Nanobody design against a biotin carboxyl carrier protein

A lysine set between two methionines marks this site on the target, the biotin carboxyl carrier protein subunit of acetyl-CoA carboxylase from Acidobacteriota. In this protein family, that lysine carries the biotin.

Target sequence: MAVVRAEMAGKVLEVCVAEGDAVGEDQDLVIIESMKMQIPVGSPEEGTVKKVFVAPDQFLNEGDPIVELA

Starting nanobody (VHH): QVQLVESGGGLVQAGGSLRLSCAASGRTGGIKAMGWFRQAPGKERESVAAISGSTDSAHYADSVKGRFTISRDNSKNTVYLQMNSLKPEDTAVYYCAALMRVDEDSDPVEMYWGQGTQVTVSS

Predicted structure:
Amino acid sequence: MAVVRAEMAGKVLEVCVAEGDAVGEDQDLVIIESMKMQIPVGSPEEGTVKKVFVAPDQFLNEGDPIVELA
Amino acid sequence: QVQLVESGGGLVQAGGSLRLSCAASGRTGGIKAMGWFRQAPGKERESVAAISGSTDSAHYADSVKGRFTISRDNSKNTVYLQMNSLKPEDTAVYYCAALMRVDEDSDPVEMYWGQGTQVTVSS
């Protein structure tokens, strides 16, 4: 199990996955906006989405949880 | 501290292709993301594509999705923008950008810009 965490502060523009989704390595989990750049947060590994911690328009700090994989 | 150098721009006919490169040099440790922006005459600079610093995940503006591909040389802090099926509307100065910390681990992430490379698509 792994928790994917924000690498920088930013605003969630889009949540690309839902609980129960299968994801592959590098598959987009969310899109965040930091300083006008629209940055994908990709999965570090194959897995199944166990939980989504974030919602569109939510502000994230570095280290905030985004998705838990099983 | 970081220097971003774009290359590969030029004049091309509609339907053609170009490949842009952006090499990061100098202080390149800790790049969090890299991407491309563009600015057409009389318009605001807009995002085109971005790639994560830690994964190969990429995101594209709707206007270029399916035609442009951003990629990275894993060992070189170099990103590329492959531009296919070019349209006159793609005419702009294209800027490379990077998000990274300035000096210290506690410093905020800031954006650094290249000088730009001109892309002109003729009909």
């Amino acid at each position: 199990m792994a928790v994917v965490r924000a690498e920088m502060a930013g605003k969630v523009l889009e949540v690309c996955v839902a609980e129960g989704d299968a994801v592959g390595e590098d598959q987009d989990l969310v899109i965040i906006e930091s300083m006008k750049m629209q940055i994908p947060v990709g999965s570090p590994e194959e897995g199944t989405v166990k939980k989504v911690f974030v919602a569109p328009d939510q502000f994230l700090n570095e280290g905030d949880p985004i998705v838990e994989l099983a | 501290q970081v220097q971003l150098v774009e290359s590969g721009g030029g004049l091309v006919q509609a339907g053609g292709s170009l490949r842009l490169s952006c090499a990061a040099s100098g202080r390149t440790g800790g790049i969090k993301a890299m991407g491309w922006f563009r600015q057409a005459p009389g318009k605001e600079r807009e995002s085109v594509a971005a790639i994560s610093g830690s994964t190969d995940s990429a995101h594209y503006a709707d206007s270029v999705k399916g035609r442009f591909t951003i990629s990275r040389d894993n060992s070189k802090n170099t990103v590329y923008l492959q531009m296919n099926s070019l349209k006159p509307e793609d005419t702009a100065v294209y800027y490379c950008a990077a998000l990274m910390r300035v000096d210290e681990d506690s410093d905020p992430v800031e954006m650094y810009w290249g000088q730009g490379t001109q892309v002109t698509v003729s009909s």

All structures here are computed, and every effect on binding is a prediction drawn from them. Numbering is sequential along each chain and follows no antibody scheme.

At the start, the binder's framework residue Phe37 rests against that lysine, target Lys36, and its neighbor Met37. CDR3 covers the flanking methionines, CDR1 meets target Met8 and Ile39, and CDR2 lies across target Pro40 near the acidic Glu7 and Asp26. Each step makes replacements in the parent sequence, meaning the best binder so far.

The first step changes arginine 101 to asparagine and glutamate 110 to aspartate, both in CDR3. Arg101 forms a salt bridge with target Glu62, while Glu110 only grazes target Met35. Predicted binding is about the same, and the parent sequence stays. Asn101 finds no steady partner, and binder Leu99 shifts from target Met37 and Ile39 to Met8. The salt bridge seems dispensable here.

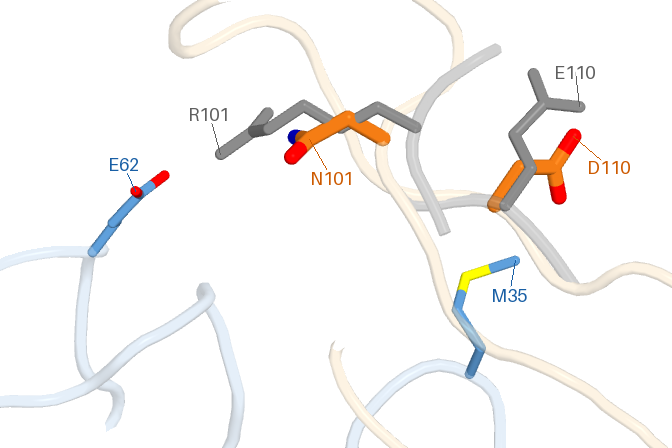
Arginine 101 to asparagine and glutamate 110 to aspartate, with old side chains gray, new ones orange, and target Met35 and Glu62 blue. In every panel, a dashed line is a polar contact in that particular model; some don't hold up in repeat predictions, and the text doesn't count them.

In CDR2, the next step changes serine 54 to lysine and serine 57 to leucine. Ser54 hydrogen bonds to target Glu7; Ser57 bonds to the backbone of target Asp26 and Gly42 and touches Pro40. The pair leaves predicted binding essentially unchanged and is dropped. Lys54 makes a salt bridge with Glu7, and Leu57 lies against Asp26 and Pro40, perhaps just offsetting the lost hydrogen bonds.

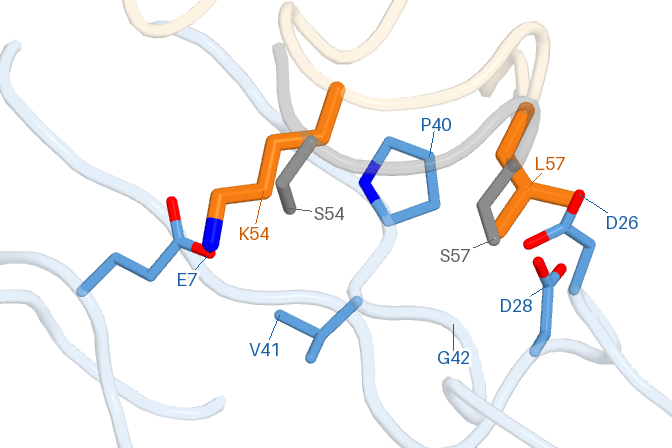
Serine 54 to lysine and serine 57 to leucine, with target Glu7, Asp26, Pro40 and Gly42.

Glycine 29 to serine in CDR1 comes with leucine 99 to valine in CDR3. Gly29 has no lasting contact, whereas Leu99 nestles among target Ser34, Met35, Met37 and Ile39. Predicted binding holds level, and neither replacement is kept. Ser29 stays clear of the target and Val99 reaches only Met37, which suggests that a smaller nonpolar side chain can serve at 99.

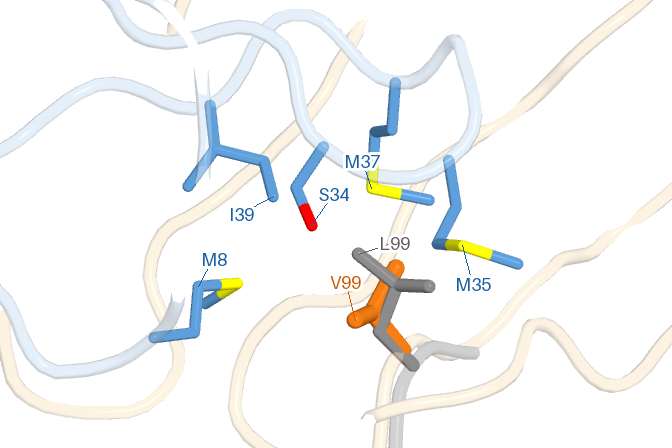
Leucine 99 to valine, with target Ser34, Met35, Met37 and Ile39.

Leucine 99 to lysine and arginine 101 to aspartate alter both that nonpolar contact and the salt bridge to target Glu62. Predicted binding is weaker, so the parent sequence stands. Lys99 sits among target Met8, Met35 and Ile39, and Asp101 brings a negative charge close to Glu62. A charge in greasy surroundings and repulsion between acids are both plausible costs, which this step cannot separate.

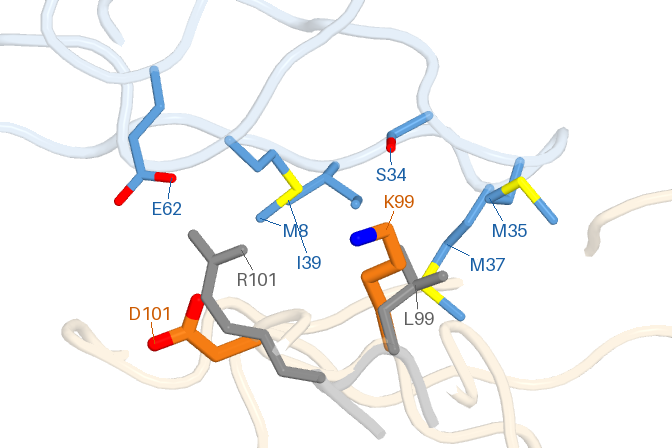
Leucine 99 to lysine and arginine 101 to aspartate, with target Met8, Met35, Ile39 and Glu62.

Serine 52 to methionine enlarges a CDR2 residue that just brushes target Pro40. The result is weaker predicted binding, and the serine stays. Met52 reaches target Glu7, Met8 and Ile39. These added contacts do not explain the loss, though the long side chain may fit poorly here.

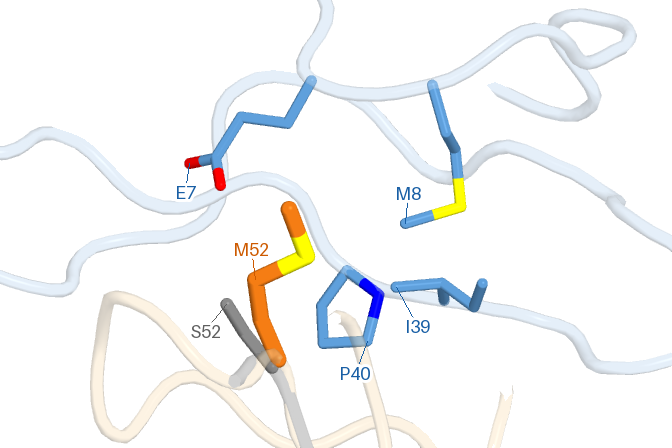
Serine 52 to methionine, with target Glu7, Met8, Ile39 and Pro40.

Alanine 58 to threonine changes a CDR2 residue at the fringe of target Asp28 and Pro40. Predicted binding hardly moves, and the replacement is set aside. Thr58 remains just as peripheral, although binder Thr55 picks up a contact with target Gly42.

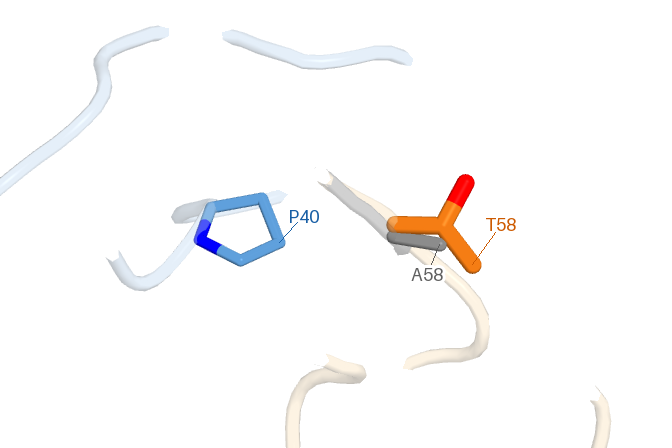
Alanine 58 to threonine, with target Pro40.

In CDR3, aspartate 107 to proline replaces a residue with no regular target partner. With predicted binding much the same, the parent sequence is retained. Pro107 touches target Glu62, but neither that contact nor proline's stiffer backbone appears to add anything.

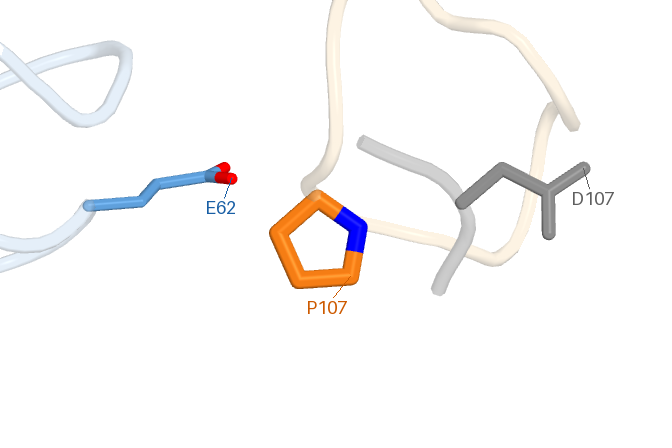
Aspartate 107 to proline near target Glu62, with the old binder laid onto the new pose.

Aspartate 56 to leucine is paired with alanine 58 to tyrosine in CDR2. Asp56 sits near the like charge of target Asp26, and Ala58 skims target Asp28 and Pro40. Predicted binding is comparable, and neither is adopted. Leu56 rests on Asp26 and makes a backbone hydrogen bond to it, while Tyr58 stays marginal. Removing the apparent repulsion brings no net benefit in this pairing.

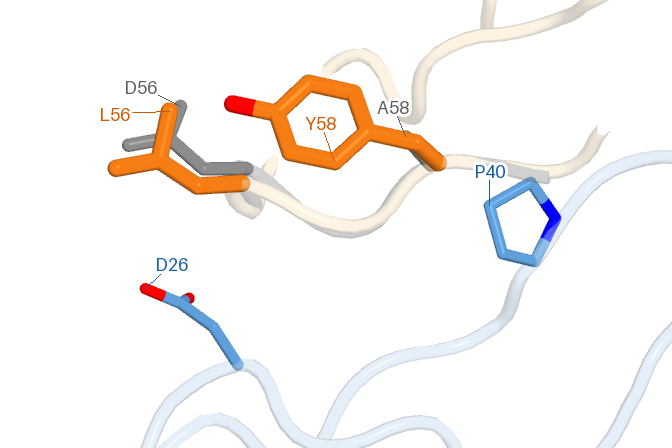
Aspartate 56 to leucine and alanine 58 to tyrosine, with target Asp26 and Pro40.

Serine 57 to leucine, now alone, removes the hydroxyl from a residue that bonds to the backbone of target Asp26 and Gly42. There is no clear change in predicted binding, and the serine remains. Leu57 lies against Asp26, Pro40 and Gly42, and binder Asp56 no longer sits close to the charge of Asp26. These changes may compensate for the missing bonds.

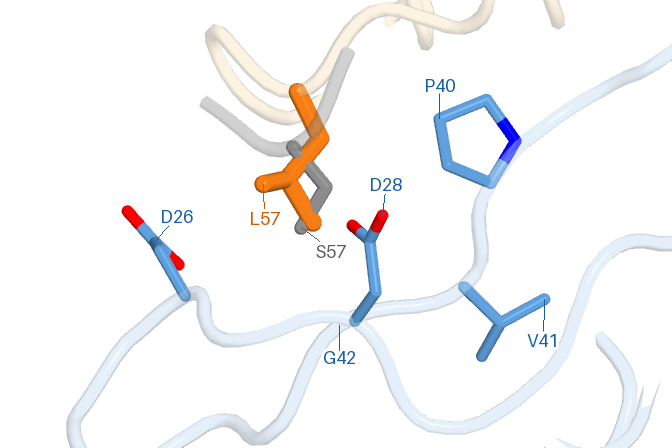
Serine 57 to leucine, with target Asp26, Pro40 and Gly42.

Serine 57 to arginine and alanine 58 to arginine replace the same hydrogen-bonding serine and its lightly engaged neighbor. Predicted binding comes out weaker, and both are discarded. Arg57 touches target Pro40 and Gly42, Arg58 makes little contact, and neither forms a salt bridge with the nearby acids. The likely problem is bulk and charge that do not repay the lost bonds.

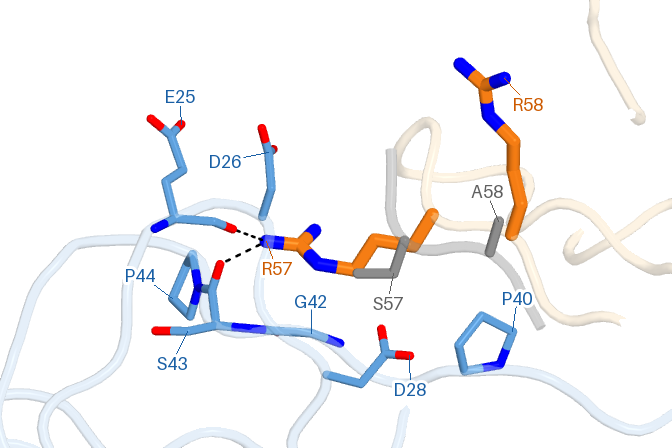
Serine 57 to arginine and alanine 58 to arginine, with target Asp26, Asp28, Pro40 and Gly42.

Back in CDR3, leucine 99 to isoleucine accompanies glutamate 110 to histidine. Leu99 contacts target Ser34, Met35, Met37 and Ile39, while Glu110 scarcely reaches Met35. Predicted binding is stronger, and this becomes the parent sequence. Ile99 fits among target Met8, Met35 and Met37, binder Val109 gains contact with Met35, and His110 stays at the edge. Isoleucine's branching may suit the flexible methionines, but either replacement could be responsible.

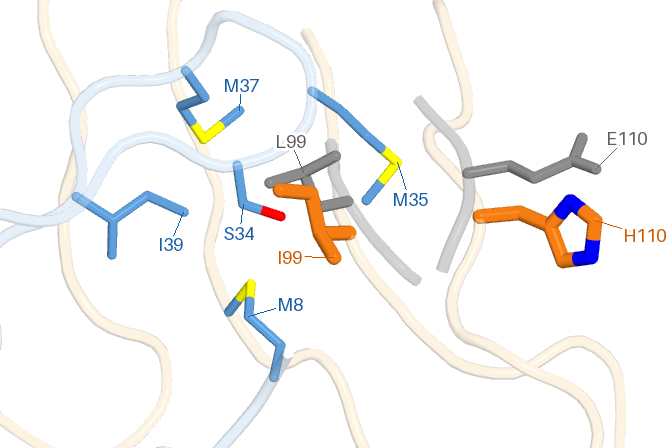
Leucine 99 to isoleucine and glutamate 110 to histidine, with target Met8, Met35 and Met37.

The next step combines serine 52 to aspartate with aspartate 56 to leucine. Ser52 grazes target Pro40; Asp56 now has a backbone hydrogen bond to target Asp26 but still faces its charge. The pair gives stronger predicted binding and is carried forward. Asp52 presses against Pro40 and hydrogen bonds to the backbone of target Gly42. Leu56 keeps the backbone bond and lies against Asp26, while binder Ser57 loses its bond to Asp26 and Val109 eases off target Met35. Since Leu56 brought no gain alongside Tyr58, Asp52 or the combination probably matters.

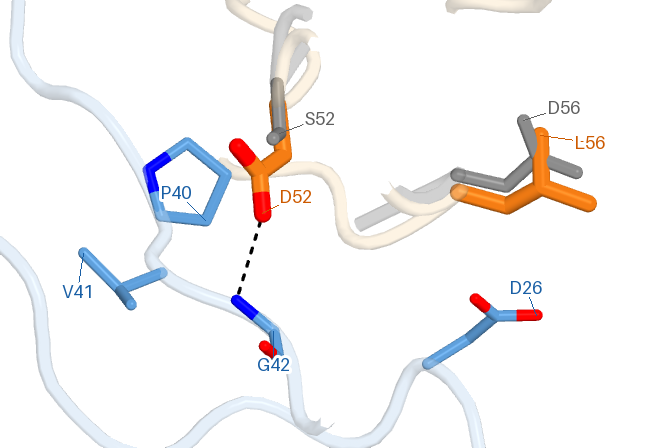
Serine 52 to aspartate and aspartate 56 to leucine, with target Asp26, Pro40 and Gly42.

On this parent sequence, serine 57 to leucine and aspartate 107 to proline return together. Ser57 now hydrogen bonds to target Asp28 and touches Pro40, while Asp107 has no steady contact. Predicted binding is far weaker, and the pair is rejected. The variant cannot be placed reliably on the target, so there are no new contacts to interpret.

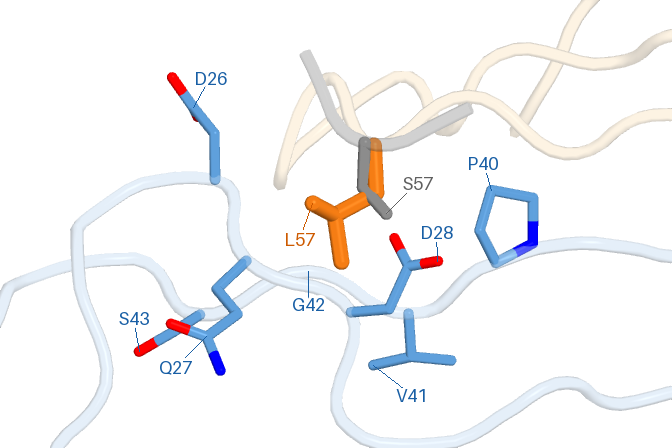
Serine 57 to leucine, laid onto the parent's pose, with target Asp26, Asp28, Pro40 and Gly42.

Serine 57 to leucine is then joined by valine 109 to isoleucine in CDR3. The serine bonds to target Asp28, and the valine lightly brushes target Met8 and Met35. Again predicted binding is much weaker, and neither is kept. No dependable bound arrangement emerges. Leu57 was tolerated in the starting design, so the altered CDR2 may rely more on serine, though this step does not isolate it.

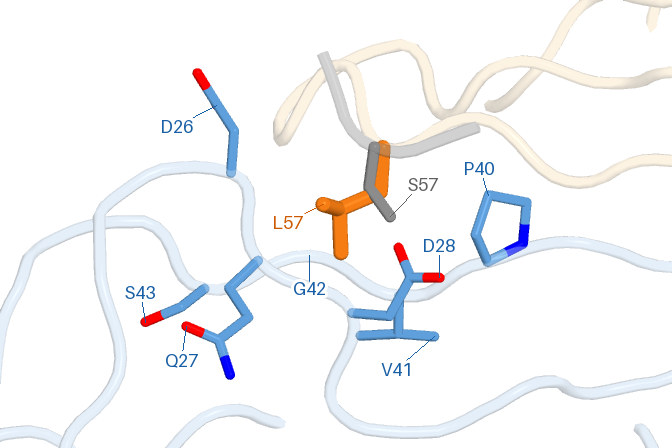
Serine 57 to leucine in this variant, laid onto the parent's pose, with target Asp28, Pro40 and Gly42.

Aspartate 107 to proline is next made alone, at a position still free of steady target contact. Predicted binding is far weaker, and the aspartate stays. The model again settles on no reliable placement. A replacement that was neutral earlier could thus account for the loss in its pairing with Leu57. Proline may restrict CDR3 in a way this parent sequence cannot accommodate.

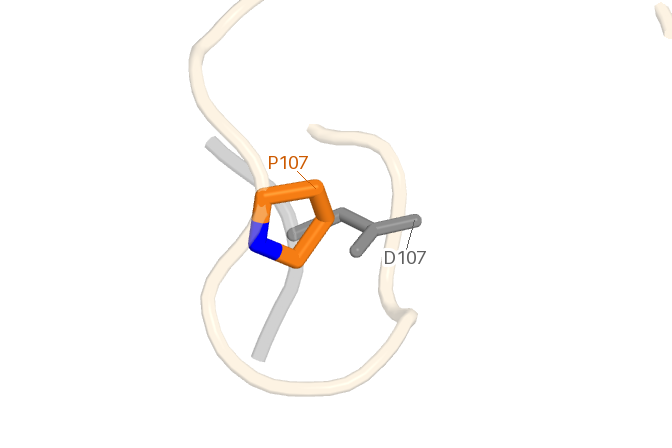
Aspartate 107 to proline, laid onto the parent's pose, with no target residue near enough to draw.

Methionine 100 to valine changes another CDR3 residue without a lasting target contact. Much weaker predicted binding follows, leaving the parent sequence in place. Val100 has no steady partner either, so its contacts offer no explanation. The methionine may help shape the loop that presents binder Ile99.

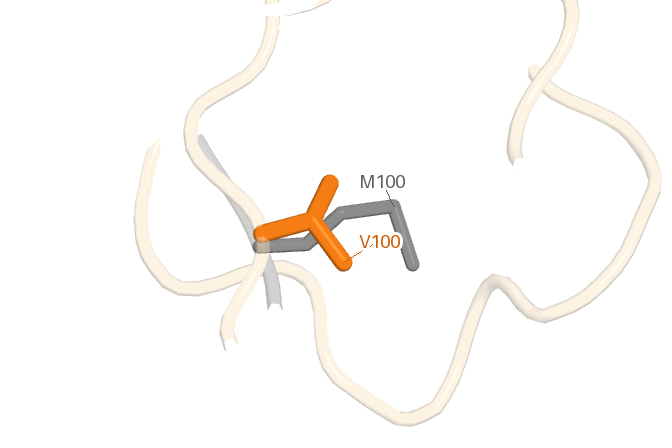
Methionine 100 to valine, with the old binder laid onto the new pose and no target residue near enough to draw.

In CDR1, methionine 34 to arginine replaces a residue in glancing contact with target Met37. Predicted binding is stronger, and the arginine enters the parent sequence. Arg34 is no more engaged than the methionine was, but the hydrogen bond to target Gln38 passes from binder His59 to framework Ser47. The effect may be an indirect adjustment in how the binder sits.

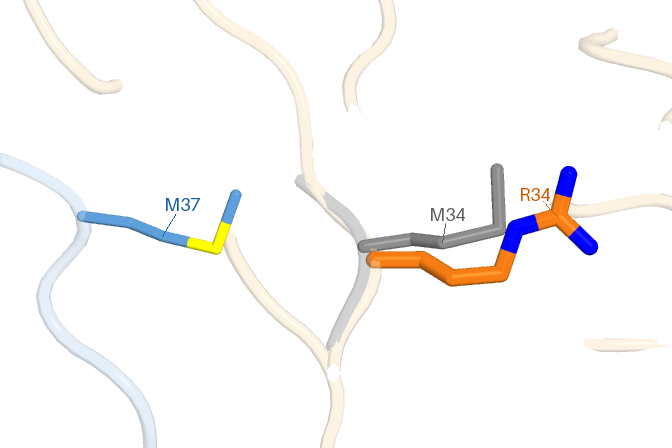
Methionine 34 to arginine, with target Met37.

Methionine 100 to valine is now combined with valine 109 to isoleucine. Met100 still lacks a target partner, while Val109 in this parent sequence lies against target Met8 and Met35. Binding is predicted to be weaker, and both are dropped. Ile109 keeps the same partners, and the bond to target Gln38 reverts to binder His59. Val100 is the likelier cause, given its effect alone.

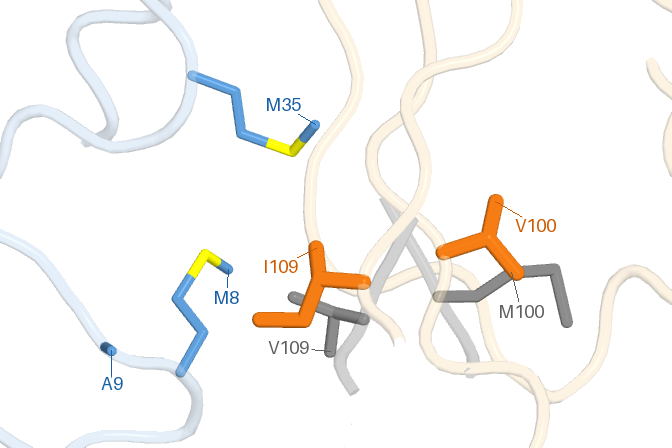
Methionine 100 to valine and valine 109 to isoleucine, with target Met8, Ala9 and Met35.

Aspartate 52 to methionine comes with alanine 58 to threonine. Asp52 engages target Pro40 and the Gly42 backbone, while Ala58 only skirts Asp28 and Pro40. Predicted binding is far weaker, and the parent sequence stands. Met52 touches target Glu7 instead, and Thr58 stays peripheral. Binder Lys32 loses contact with Glu7, as does binder Thr55 with target Asp26. Because Thr58 alone was neutral and Met52 alone unfavorable, position 52 probably drives the loss.

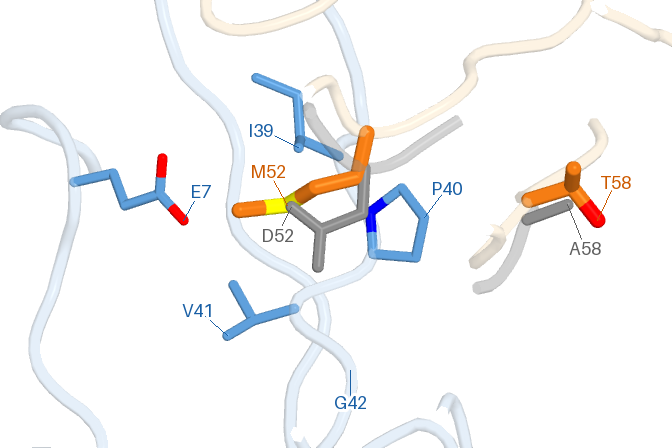
Aspartate 52 to methionine and alanine 58 to threonine, with target Glu7, Pro40 and Gly42.

The best design carries the replacements Arg34, Asp52, Leu56, Ile99 and His110, and its predicted binding is far stronger than that of the starting nanobody, with a confidently modeled interface.

Final sequence: QVQLVESGGGLVQAGGSLRLSCAASGRTGGIKARGWFRQAPGKERESVAAIDGSTLSAHYADSVKGRFTISRDNSKNTVYLQMNSLKPEDTAVYYCAAIMRVDEDSDPVHMYWGQGTQVTVSS

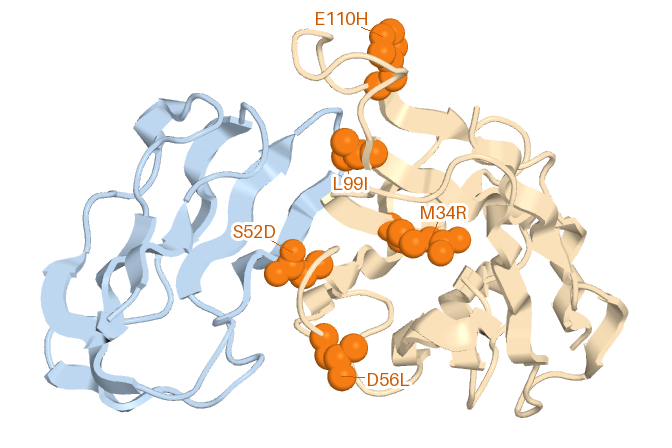
The final complex, with the target pale blue, the binder pale orange, and side chains that differ from the start as orange spheres.

The predictions favor a nonpolar cover for the target's Met8, Met35 and Met37. Binder Ile99, Val109 and Met111 supply much of it, with Phe37 against target Lys36 and Met37, Ala50 against Met37, and Ala33 against Ile39. Around this patch, binder Lys32 meets target Glu7 and Met8, His59 lies on Ile31, Gln38 and Pro40, and Ser47 bonds to Gln38. Binder Arg101 pairs with target Glu62, though asparagine is tolerated there in the starting design. Arg34 is favored despite little direct contact, while Ile99 and His110 are supported only as a pair.

Near target Asp26, Asp28, Pro40 and Gly42, the predictions favor short polar side chains that make specific hydrogen bonds: binder Asp52 to the Gly42 backbone and Ser57 to Asp28, together with an uncharged Leu56 against Asp26. They disfavor methionine at binder position 52, paired arginines at 57 and 58, and lysine at 99 combined with aspartate at 101. Once Asp52, Leu56, Ile99 and His110 are present, they also argue against valine at 100 and proline at 107, although the residues being replaced make no steady target contact, and they suggest caution with leucine at 57 and isoleucine at 109.